# Fitting a minibinder to a strand edge and its neighboring helices

The edge of a β-strand offers backbone hydrogen bonds that almost any sequence could supply. A binder must line up with that edge while its side chains suit the greasy and charged surfaces around it. That is the problem this site on a luciferase-like domain-containing protein poses for an 83-residue minibinder.

Target sequence: MIVSGTVLDPGEARDCDRVREAIGPWRVVDWHNAYAQGGAEAVDALPGGLAWRESLEALAPEGERHLLTFDGHVTHLPDRDRRLLEHIDLTTMVGDAARVARQLSRLADAGFREVVYTPAGPDVARELRTFAAAYRQLTGQ

Starting binder: RPPLDIPIKVDPDGRPYVEIGPNARIDIEPDDPNNLYRLRVYPVDEDGDPIPDPDRLLFVIIFPAANVDLLEVIEVVIEAFFG

The predicted pose of the binder on its target:
């Protein structure tokens, strides 16, 4: 089970800029895959996809566009990807520690044994510390 | 100052790993085509062999290689999950 999300600081809104930056690098991969696999028709059907494609194609001729499609892949957000942040859906793993712990408990109860955790954004260590703290609430540690 | 000396070991196949006391292990798997690291965190028996634990989620942590200090991430994983 692949999990992407962020644990909120006290009082932090689920839809704030930090949250979008923390989950964005993994979520924008949907646009990258749409373009790589289905070309203009597939990516233009996604919210913000036309503008994203036009920005990419302005930078490279057709034979070189595959070199730019995955720029920053899960590590950082090029400017064209950053414009997609207003279009991403929040994941179920965006919440305070108690909410994240409850979502992990649901995965365990559904029979998943392995969680593939994908911390991203500008402070991966912060993401790891807060996610692990939520997991320890689940285990009583 | 560095708070921990984390000895990265290498198995007979050349794969890096870290032992967490007698109870757990972190396998370090670079994914060079995607510019990522993959850490597999799992319990081990007294011989160092993986054991199933039905009461525990297993974690695979995937993070970017380019902007992240691998040793810092390993320290955080050890402190956060086992501290």
């Amino acid at each position: 089970m692949i999990v992407s999300g962020t644990v909120l600081d006290p009082g932090e809104a689920r839809d704030c800029d930090r949250v979008r930056e923390a989950i964005g690098p993994w979520r924008v991969v949907d646009w990258h895959n749409a373009y790589a696999q289905g070309g203009a028709e597939a990516v233009d059907a996604l919210p913000g996809g036309l503008a994203w494609r036009e920005s990419l194609e302005a930078l490279a001729p057709e034979g070189e566009r595959h070199l730019l499609t995955f720029d920053g892949h899960v590590t950082h957000l090029p400017d064209r990807d950053r414009r997609l942040l207003e279009h991403i859906d929040l994941t179920t793993m965006v919440g305070d520690a108690a909410r994240v712990a409850r979502q992990l408990s649901r995965l365990a109860d559904a029979g998943f044994r392995e969680v593939v955790y994908t911390p991203a954004g500008p402070d991966v260590a912060r993401e790891l510390r807060t996610f692990a703290a939520a997991y320890r609430q689940l285990t009583g540690q | 100052r560095p708070p921990l000396d984390i000895p990265i070991k290498v198995d007979p196949d050349g794969r890096p790993y870290v032992e967490i006391g007698p109870n757990a292990r972190i396998d370090i798997e670079p994914d060079d085509p995607n510019n990522l690291y993959r850490l597999r965190v799992y319990p081990v028996d007294e011989d160092g062999d993986p054991i199933p634990d039905p009461d525990r989620l297993l974690f695979v942590i995937i993070f970017p290689a380019a902007n992240v200090d691998l040793l810092e991430v390993i320290e955080v994983v050890i402190e956060a999950f086992f501290g």

All structures and binding effects here are computed, not measured. Each design applies swaps to the baseline, the best binder so far. Residues belong to the binder unless marked as the target's.

At the start, binder residues 58 to 62 pair with target residues 113 to 117, while the binder's helix lies against the target helix carrying Leu128, Ala132 and Arg136.

## The helix face

What do Asn67 to Ser, Val76 to Ile and Phe81 to Leu do to binding?

Result: Together they leave predicted binding about unchanged, and the baseline stays. Ile76 keeps valine's contacts with target Leu128 and Arg129 and adds target Ala125. Leu81, like phenylalanine, meets target Ala132 and Tyr135, while loop residue 67 remains peripheral. Glu72 gains a salt bridge to target Arg129, but Ile61 loses target Tyr117, so gains and losses may cancel.

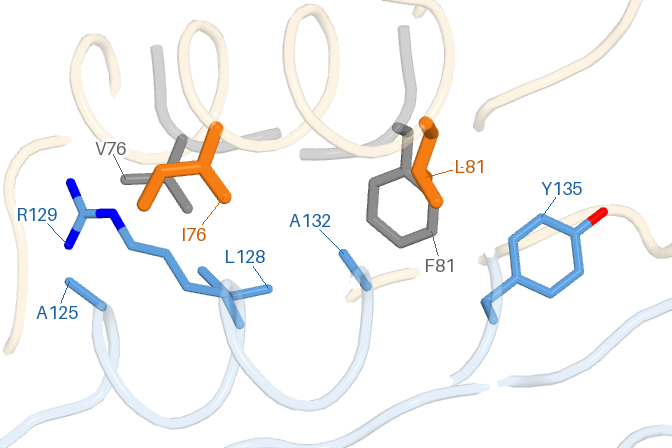
Val76 to Ile and Phe81 to Leu, with old side chains gray, new ones orange, and target residues including Leu128 and Tyr135 blue. Dashes in these pictures mark polar contacts in a single prediction; the text follows the consensus of the predictions, so the two can differ.

What happens to binding with Glu72 to Val, Glu79 to Ala and Ala80 to Phe?

Result: Very little in the prediction, so none is kept. Both helix glutamates only graze the target, which may explain why they are dispensable here. Phe80 rests against target Arg129 and Ala132 but lacks alanine's backbone hydrogen bond to target Arg136, possibly an even trade.

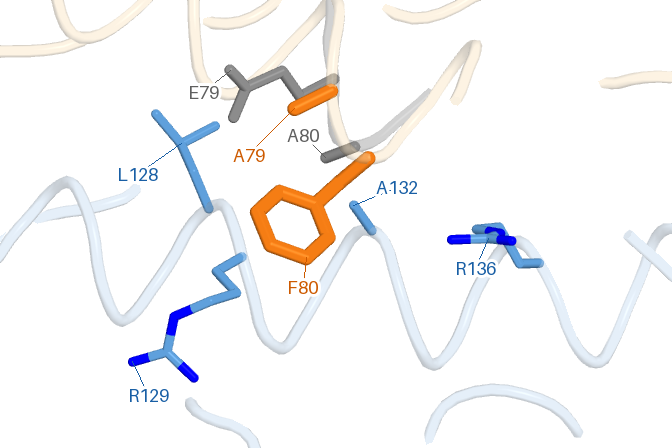
Ala80 to Phe and Glu79 to Ala, with target Arg129, Ala132 and Arg136.

## The pairing strand and its approach loop

Does Leu57 to Ala do anything to binding?

Result: Yes, it weakens predicted binding and is dropped. Leucine reaches from the loop to target Ala108, Arg113 and Val115, whereas alanine merely brushes target Glu114. A methyl group is probably too short to cover this largely nonpolar patch.

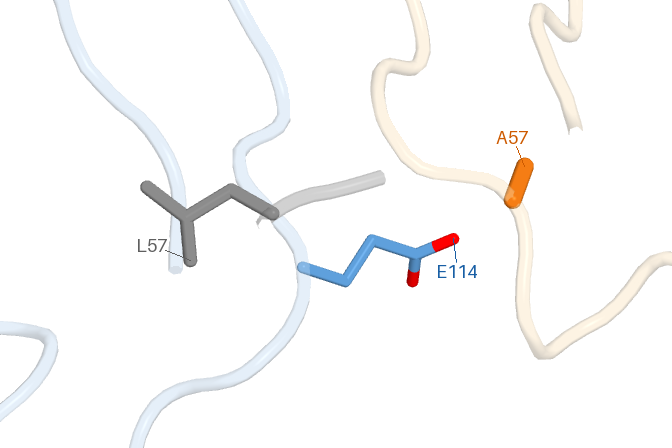
Leu57 to Ala near target Glu114, with the old binder overlaid on the new pose.

Is Phe63 to Asn likely to hurt the interaction?

Result: Yes, it is predicted to hurt, and the baseline stands. Phe63, on the pairing strand, only skims target Pro119 and Val124, yet with asparagine the binder cannot be placed reliably. Such light contacts do not explain the loss, though the ring may support the binder's own fold.

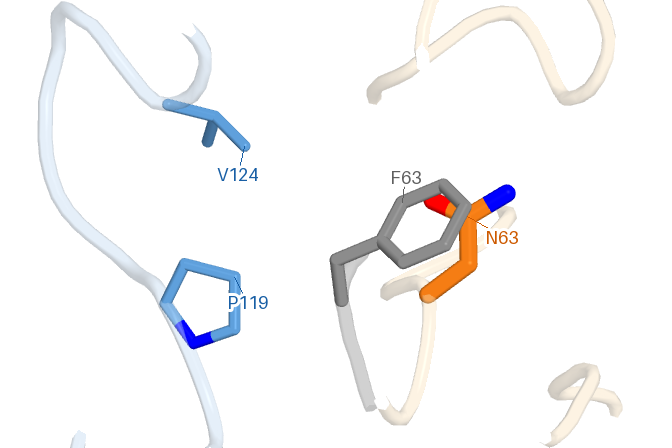
Phe63 to Asn, with target Pro119 and Val124.

Where does the Val60 to Tyr design land relative to the baseline?

Result: On par in predicted binding, so valine stays. Tyrosine preserves the backbone hydrogen bonds to target Val115 and Tyr117 and the packing on target Val116, losing only the contact with target Glu114. Because the pairing runs through the backbone, it may tolerate quite different side chains here.

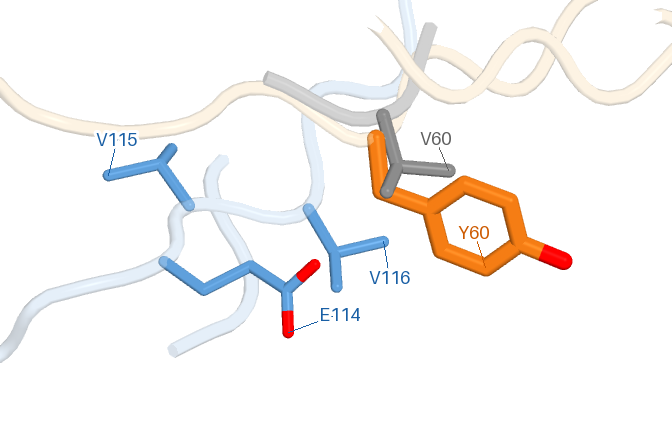
Val60 to Tyr, with target Glu114, Val115 and Val116.

Does Leu57 to Ile help or hurt?

Result: Neither, as modelled, and leucine remains. Isoleucine gives up target Arg113 but still covers target Ala108 and Val115. Set beside the alanine design, this suggests that hydrophobic bulk matters more than where the side chain branches.

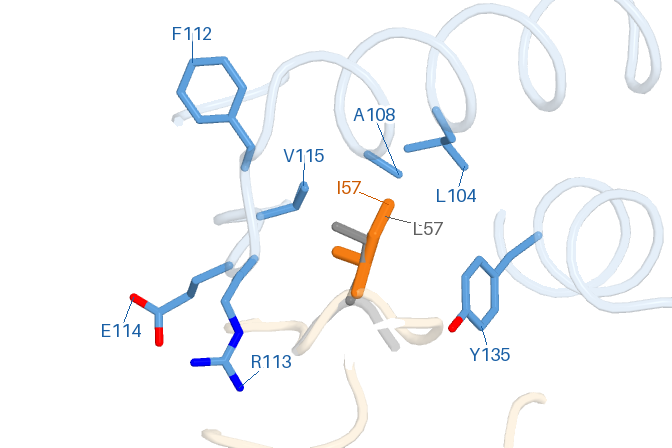
Leu57 to Ile, with target residues including Ala108, Arg113 and Val115.

What do Ile61 to Asn, Ile62 to Tyr and Glu72 to Phe do to binding?

Result: They impair predicted binding and are discarded. In the baseline, Ile61 touches target Tyr117, Pro119 and Leu128, Ile62 lies on target Val116 and pairs with target Tyr117, and Glu72 grazes target Ala125. The new design has no dependable bound arrangement. A polar amide among greasy neighbors or a bulky ring could be responsible, but no swap is isolated.

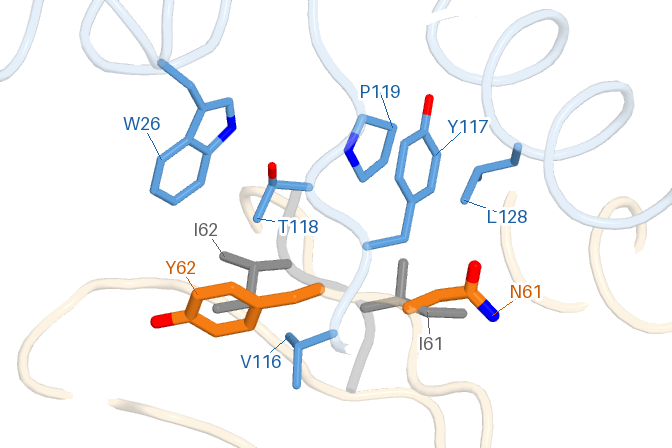
Ile62 to Tyr and Ile61 to Asn, with target residues including Val116, Tyr117 and Leu128.

What happens if we go with Leu58 to Val and Val73 to Met?

Result: Predicted binding improves, and this becomes the baseline. Val58 retains leucine's backbone hydrogen bonds to target Arg113 and Val115 and its contact with target Glu114. On the helix, residue 73 shifts from target Leu128 to target Ala125. Valine's preference for strands or methionine's flexible reach could help, and the credit cannot be divided.

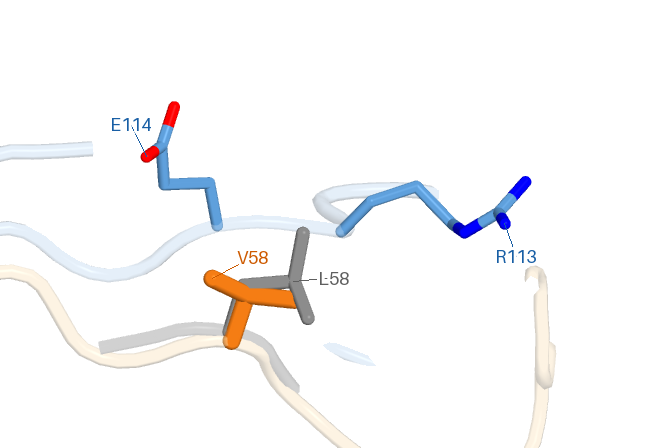
Leu58 to Val, with target Arg113 and Glu114.

Do Ile62 to Val and Pro64 to Glu change binding at all?

Result: Not really; the pair is computed to be neutral and is not kept. Val62 holds the backbone bond to target Tyr117 but loses target Trp26 and Val116. Glu64 keeps proline's contact with target Thr75 while losing target Val74. This end of the strand seems to tolerate lighter packing.

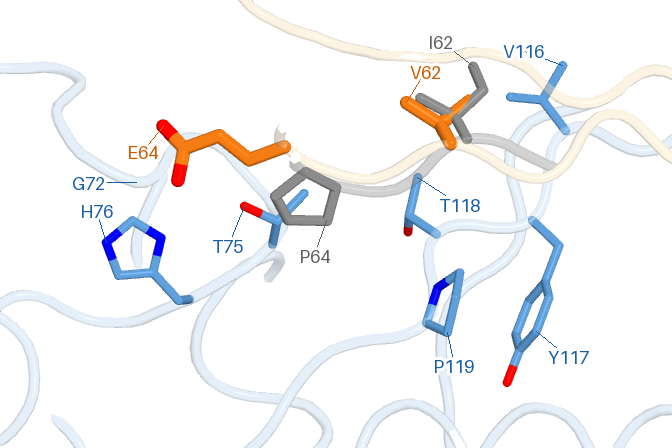
Ile62 to Val and Pro64 to Glu, with target residues including Thr75, Val116 and Tyr117.

## Across the helix, loops and strand

Is Phe81 to Leu on its own likely to hurt?

Result: Yes, weaker binding is expected, so phenylalanine stays. Both side chains reach target Ala132 and Tyr135, but with leucine, Ile62 loses target Trp26 and Pro64 loses target Val74. The broad aromatic ring may seat the binder better, an effect that accompanying swaps could have masked in the first design.

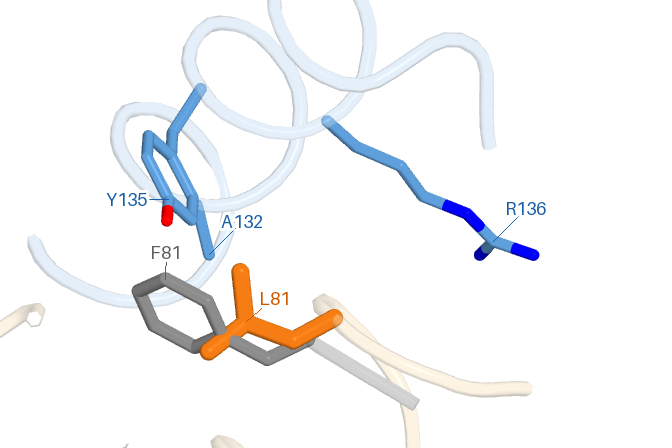
Phe81 to Leu, with target Ala132, Tyr135 and Arg136.

Where does Asn67 to Tyr land against the baseline?

Result: Below it in predicted binding, and it is set aside. Asparagine hardly reaches target Thr75, whereas tyrosine lies against target Thr75 and His76. However, Ile61 loses target Tyr117 and Met73 loses target Ala125. Making room for a ring in this loop may disturb packing elsewhere.

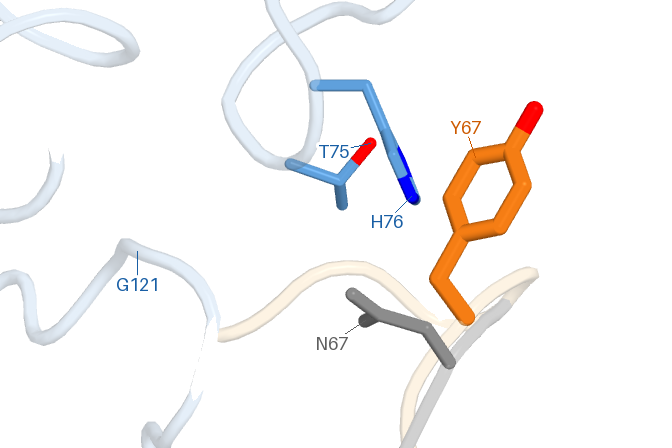
Asn67 to Tyr, with target Thr75, His76 and Gly121.

Do Asp55 to Asn, Val58 to Gln and Ile62 to Leu help or hurt?

Result: They hurt predicted binding badly and are rejected. Loop residue 55 loses its faint touch on target Tyr135. Gln58 keeps its backbone bonds but leaves target Glu114, while Leu62 adds target Thr118 to isoleucine's contacts. Neighboring packing is reshuffled too. Removing two β-branched residues may destabilize the strand, although leucine serves at 58 in the starting binder and the contacts do not explain so large a drop.

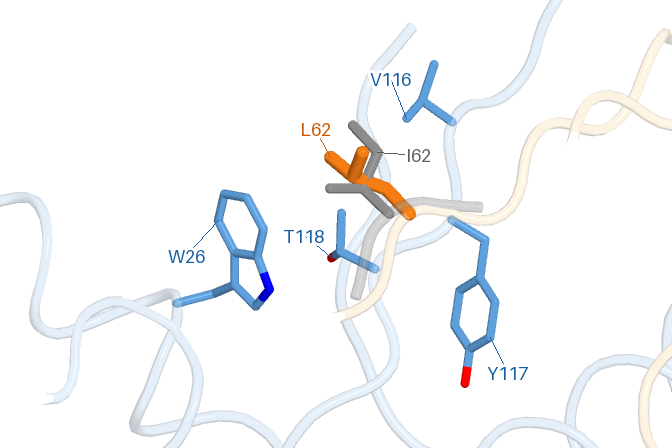
Ile62 to Leu, with target Trp26, Val116, Tyr117 and Thr118.

What does Ala80 to Glu do to binding?

Result: It enhances predicted binding and joins the baseline. Glutamate keeps the backbone hydrogen bond to target Arg136 and adds packing against target Arg129 and Ala132. Phenylalanine made the same additions earlier but lost that bond. A negative charge probably also suits a position flanked by target arginines.

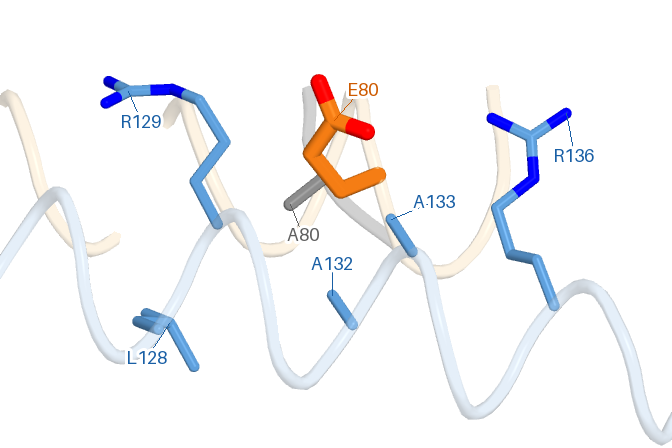
Ala80 to Glu, with target residues including Arg129, Ala132 and Arg136.

What happens with Pro52 to Ile, Ile61 to Ala and Leu70 to Pro?

Result: Modelled binding improves, and all three enter the baseline. Loop residue 52 still only brushes target Arg113, and helix residue 70 has no lasting target contact either way. Ala61 surrenders most of isoleucine's packing on target Tyr117, Pro119 and Leu128. Elsewhere some contacts lapse, but Leu36 gains target Trp26, Arg56 gains target Thr139 and Leu57 gains target Leu104. The binder may settle differently, though which swap drives this is unresolved.

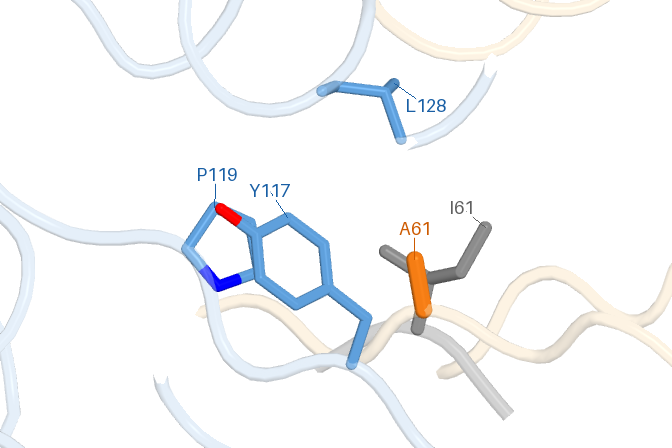
Ile61 to Ala, with target Tyr117, Pro119 and Leu128.

## The helix and its C-terminal end

Do Val76 to Ile, Phe81 to Leu and Gly83 to Leu do anything to binding?

Result: Yes, they weaken it in the prediction, and the baseline holds. Residue 76 still meets target Ala125, Leu128 and Arg129, and residue 81 still meets target Ala132, Tyr135 and Arg136. Terminal Leu83 adds only a glancing touch on target Arg136. Glu79 gains a salt bridge to target Arg129, but Leu36, Val60 and Ile62 all lose packing, suggesting a cost to the sheet.

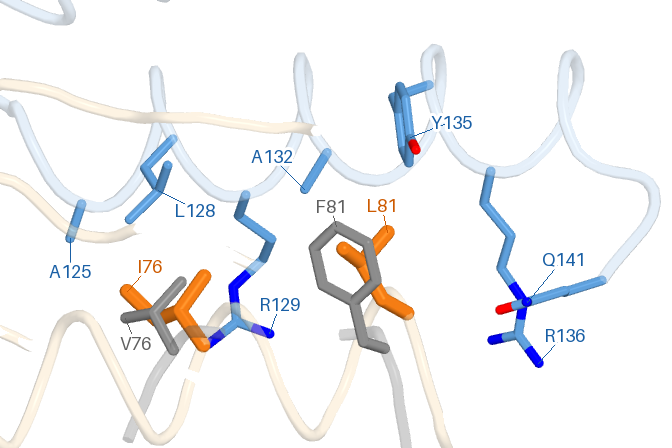
Phe81 to Leu and Val76 to Ile, with target residues including Arg129, Tyr135 and Gln141.

Are Lys9 to Glu, Val76 to Ile and Phe81 to Leu likely to hurt?

Result: Yes, predicted binding falls, and none is carried forward. Residue 9, on the first strand, makes no stable target contact with either charge. The swapped helix residues keep their partners, while amid other shifts Leu36 loses target Trp26 and Arg56 loses target Thr139. Leu81 is a plausible contributor, given its earlier result alone.

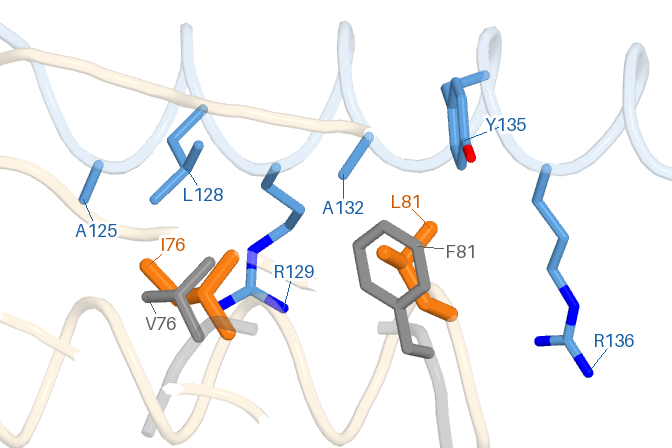
Phe81 to Leu and Val76 to Ile, with target residues including Leu128, Ala132 and Tyr135.

Where does Val76 to Ile alone land relative to the baseline?

Result: Below it in computed binding, so valine stays. Both residues contact target Ala125, Leu128 and Arg129, but with isoleucine, Leu36 loses target Trp26 and Val68 loses target Val124. The extra carbon may nudge this baseline out of position, although the swap was tolerated alongside others in the starting binder.

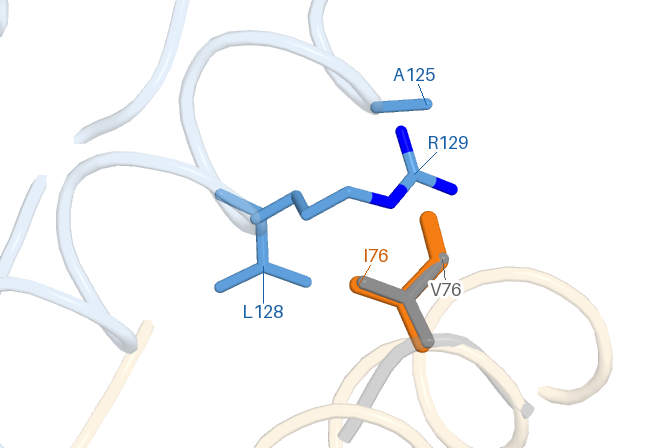
Val76 to Ile, with target Ala125, Leu128 and Arg129.

## The whole interface

The best design carries Pro52 to Ile, Leu58 to Val, Ile61 to Ala, Leu70 to Pro, Val73 to Met and Ala80 to Glu. It is predicted to bind far better than the start, with a confidently modelled interface.

Final binder: RPPLDIPIKVDPDGRPYVEIGPNARIDIEPDDPNNLYRLRVYPVDEDGDPIIDPDRLVFVAIFPAANVDPLEMIEVVIEEFFG

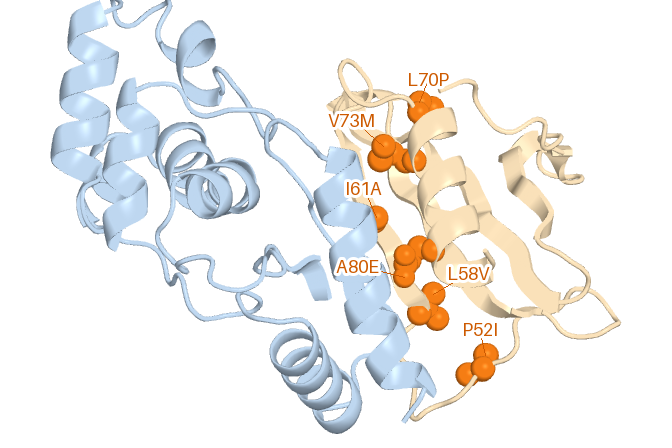
The final complex, with the target pale blue, the binder pale orange and side chains that differ from the start as orange spheres.

What does this target want from a binder? The predictions favor a strand paired to target Arg113, Val115 and Tyr117 through residues 58, 60 and 62, where valine or isoleucine serves well. Around it they favor a bulky aliphatic residue at 57, and the best design places Phe59 and Phe63 against the target's hydrophobic surface and Arg40 in a salt bridge with target Glu114. Position 61 can be as small as alanine.

On the helix, they favor compact valine at 76, aromatic phenylalanine at 81 and glutamate at 80, which forms a salt bridge with target Arg136 in the final model. Met73 is favored together with Val58.

They argue against alanine at 57, asparagine at 63, tyrosine at 67 and, less certainly, polar amides at 58 or 61. A swap that keeps or adds local contacts can still lower predicted binding, so each is best judged across the whole interface.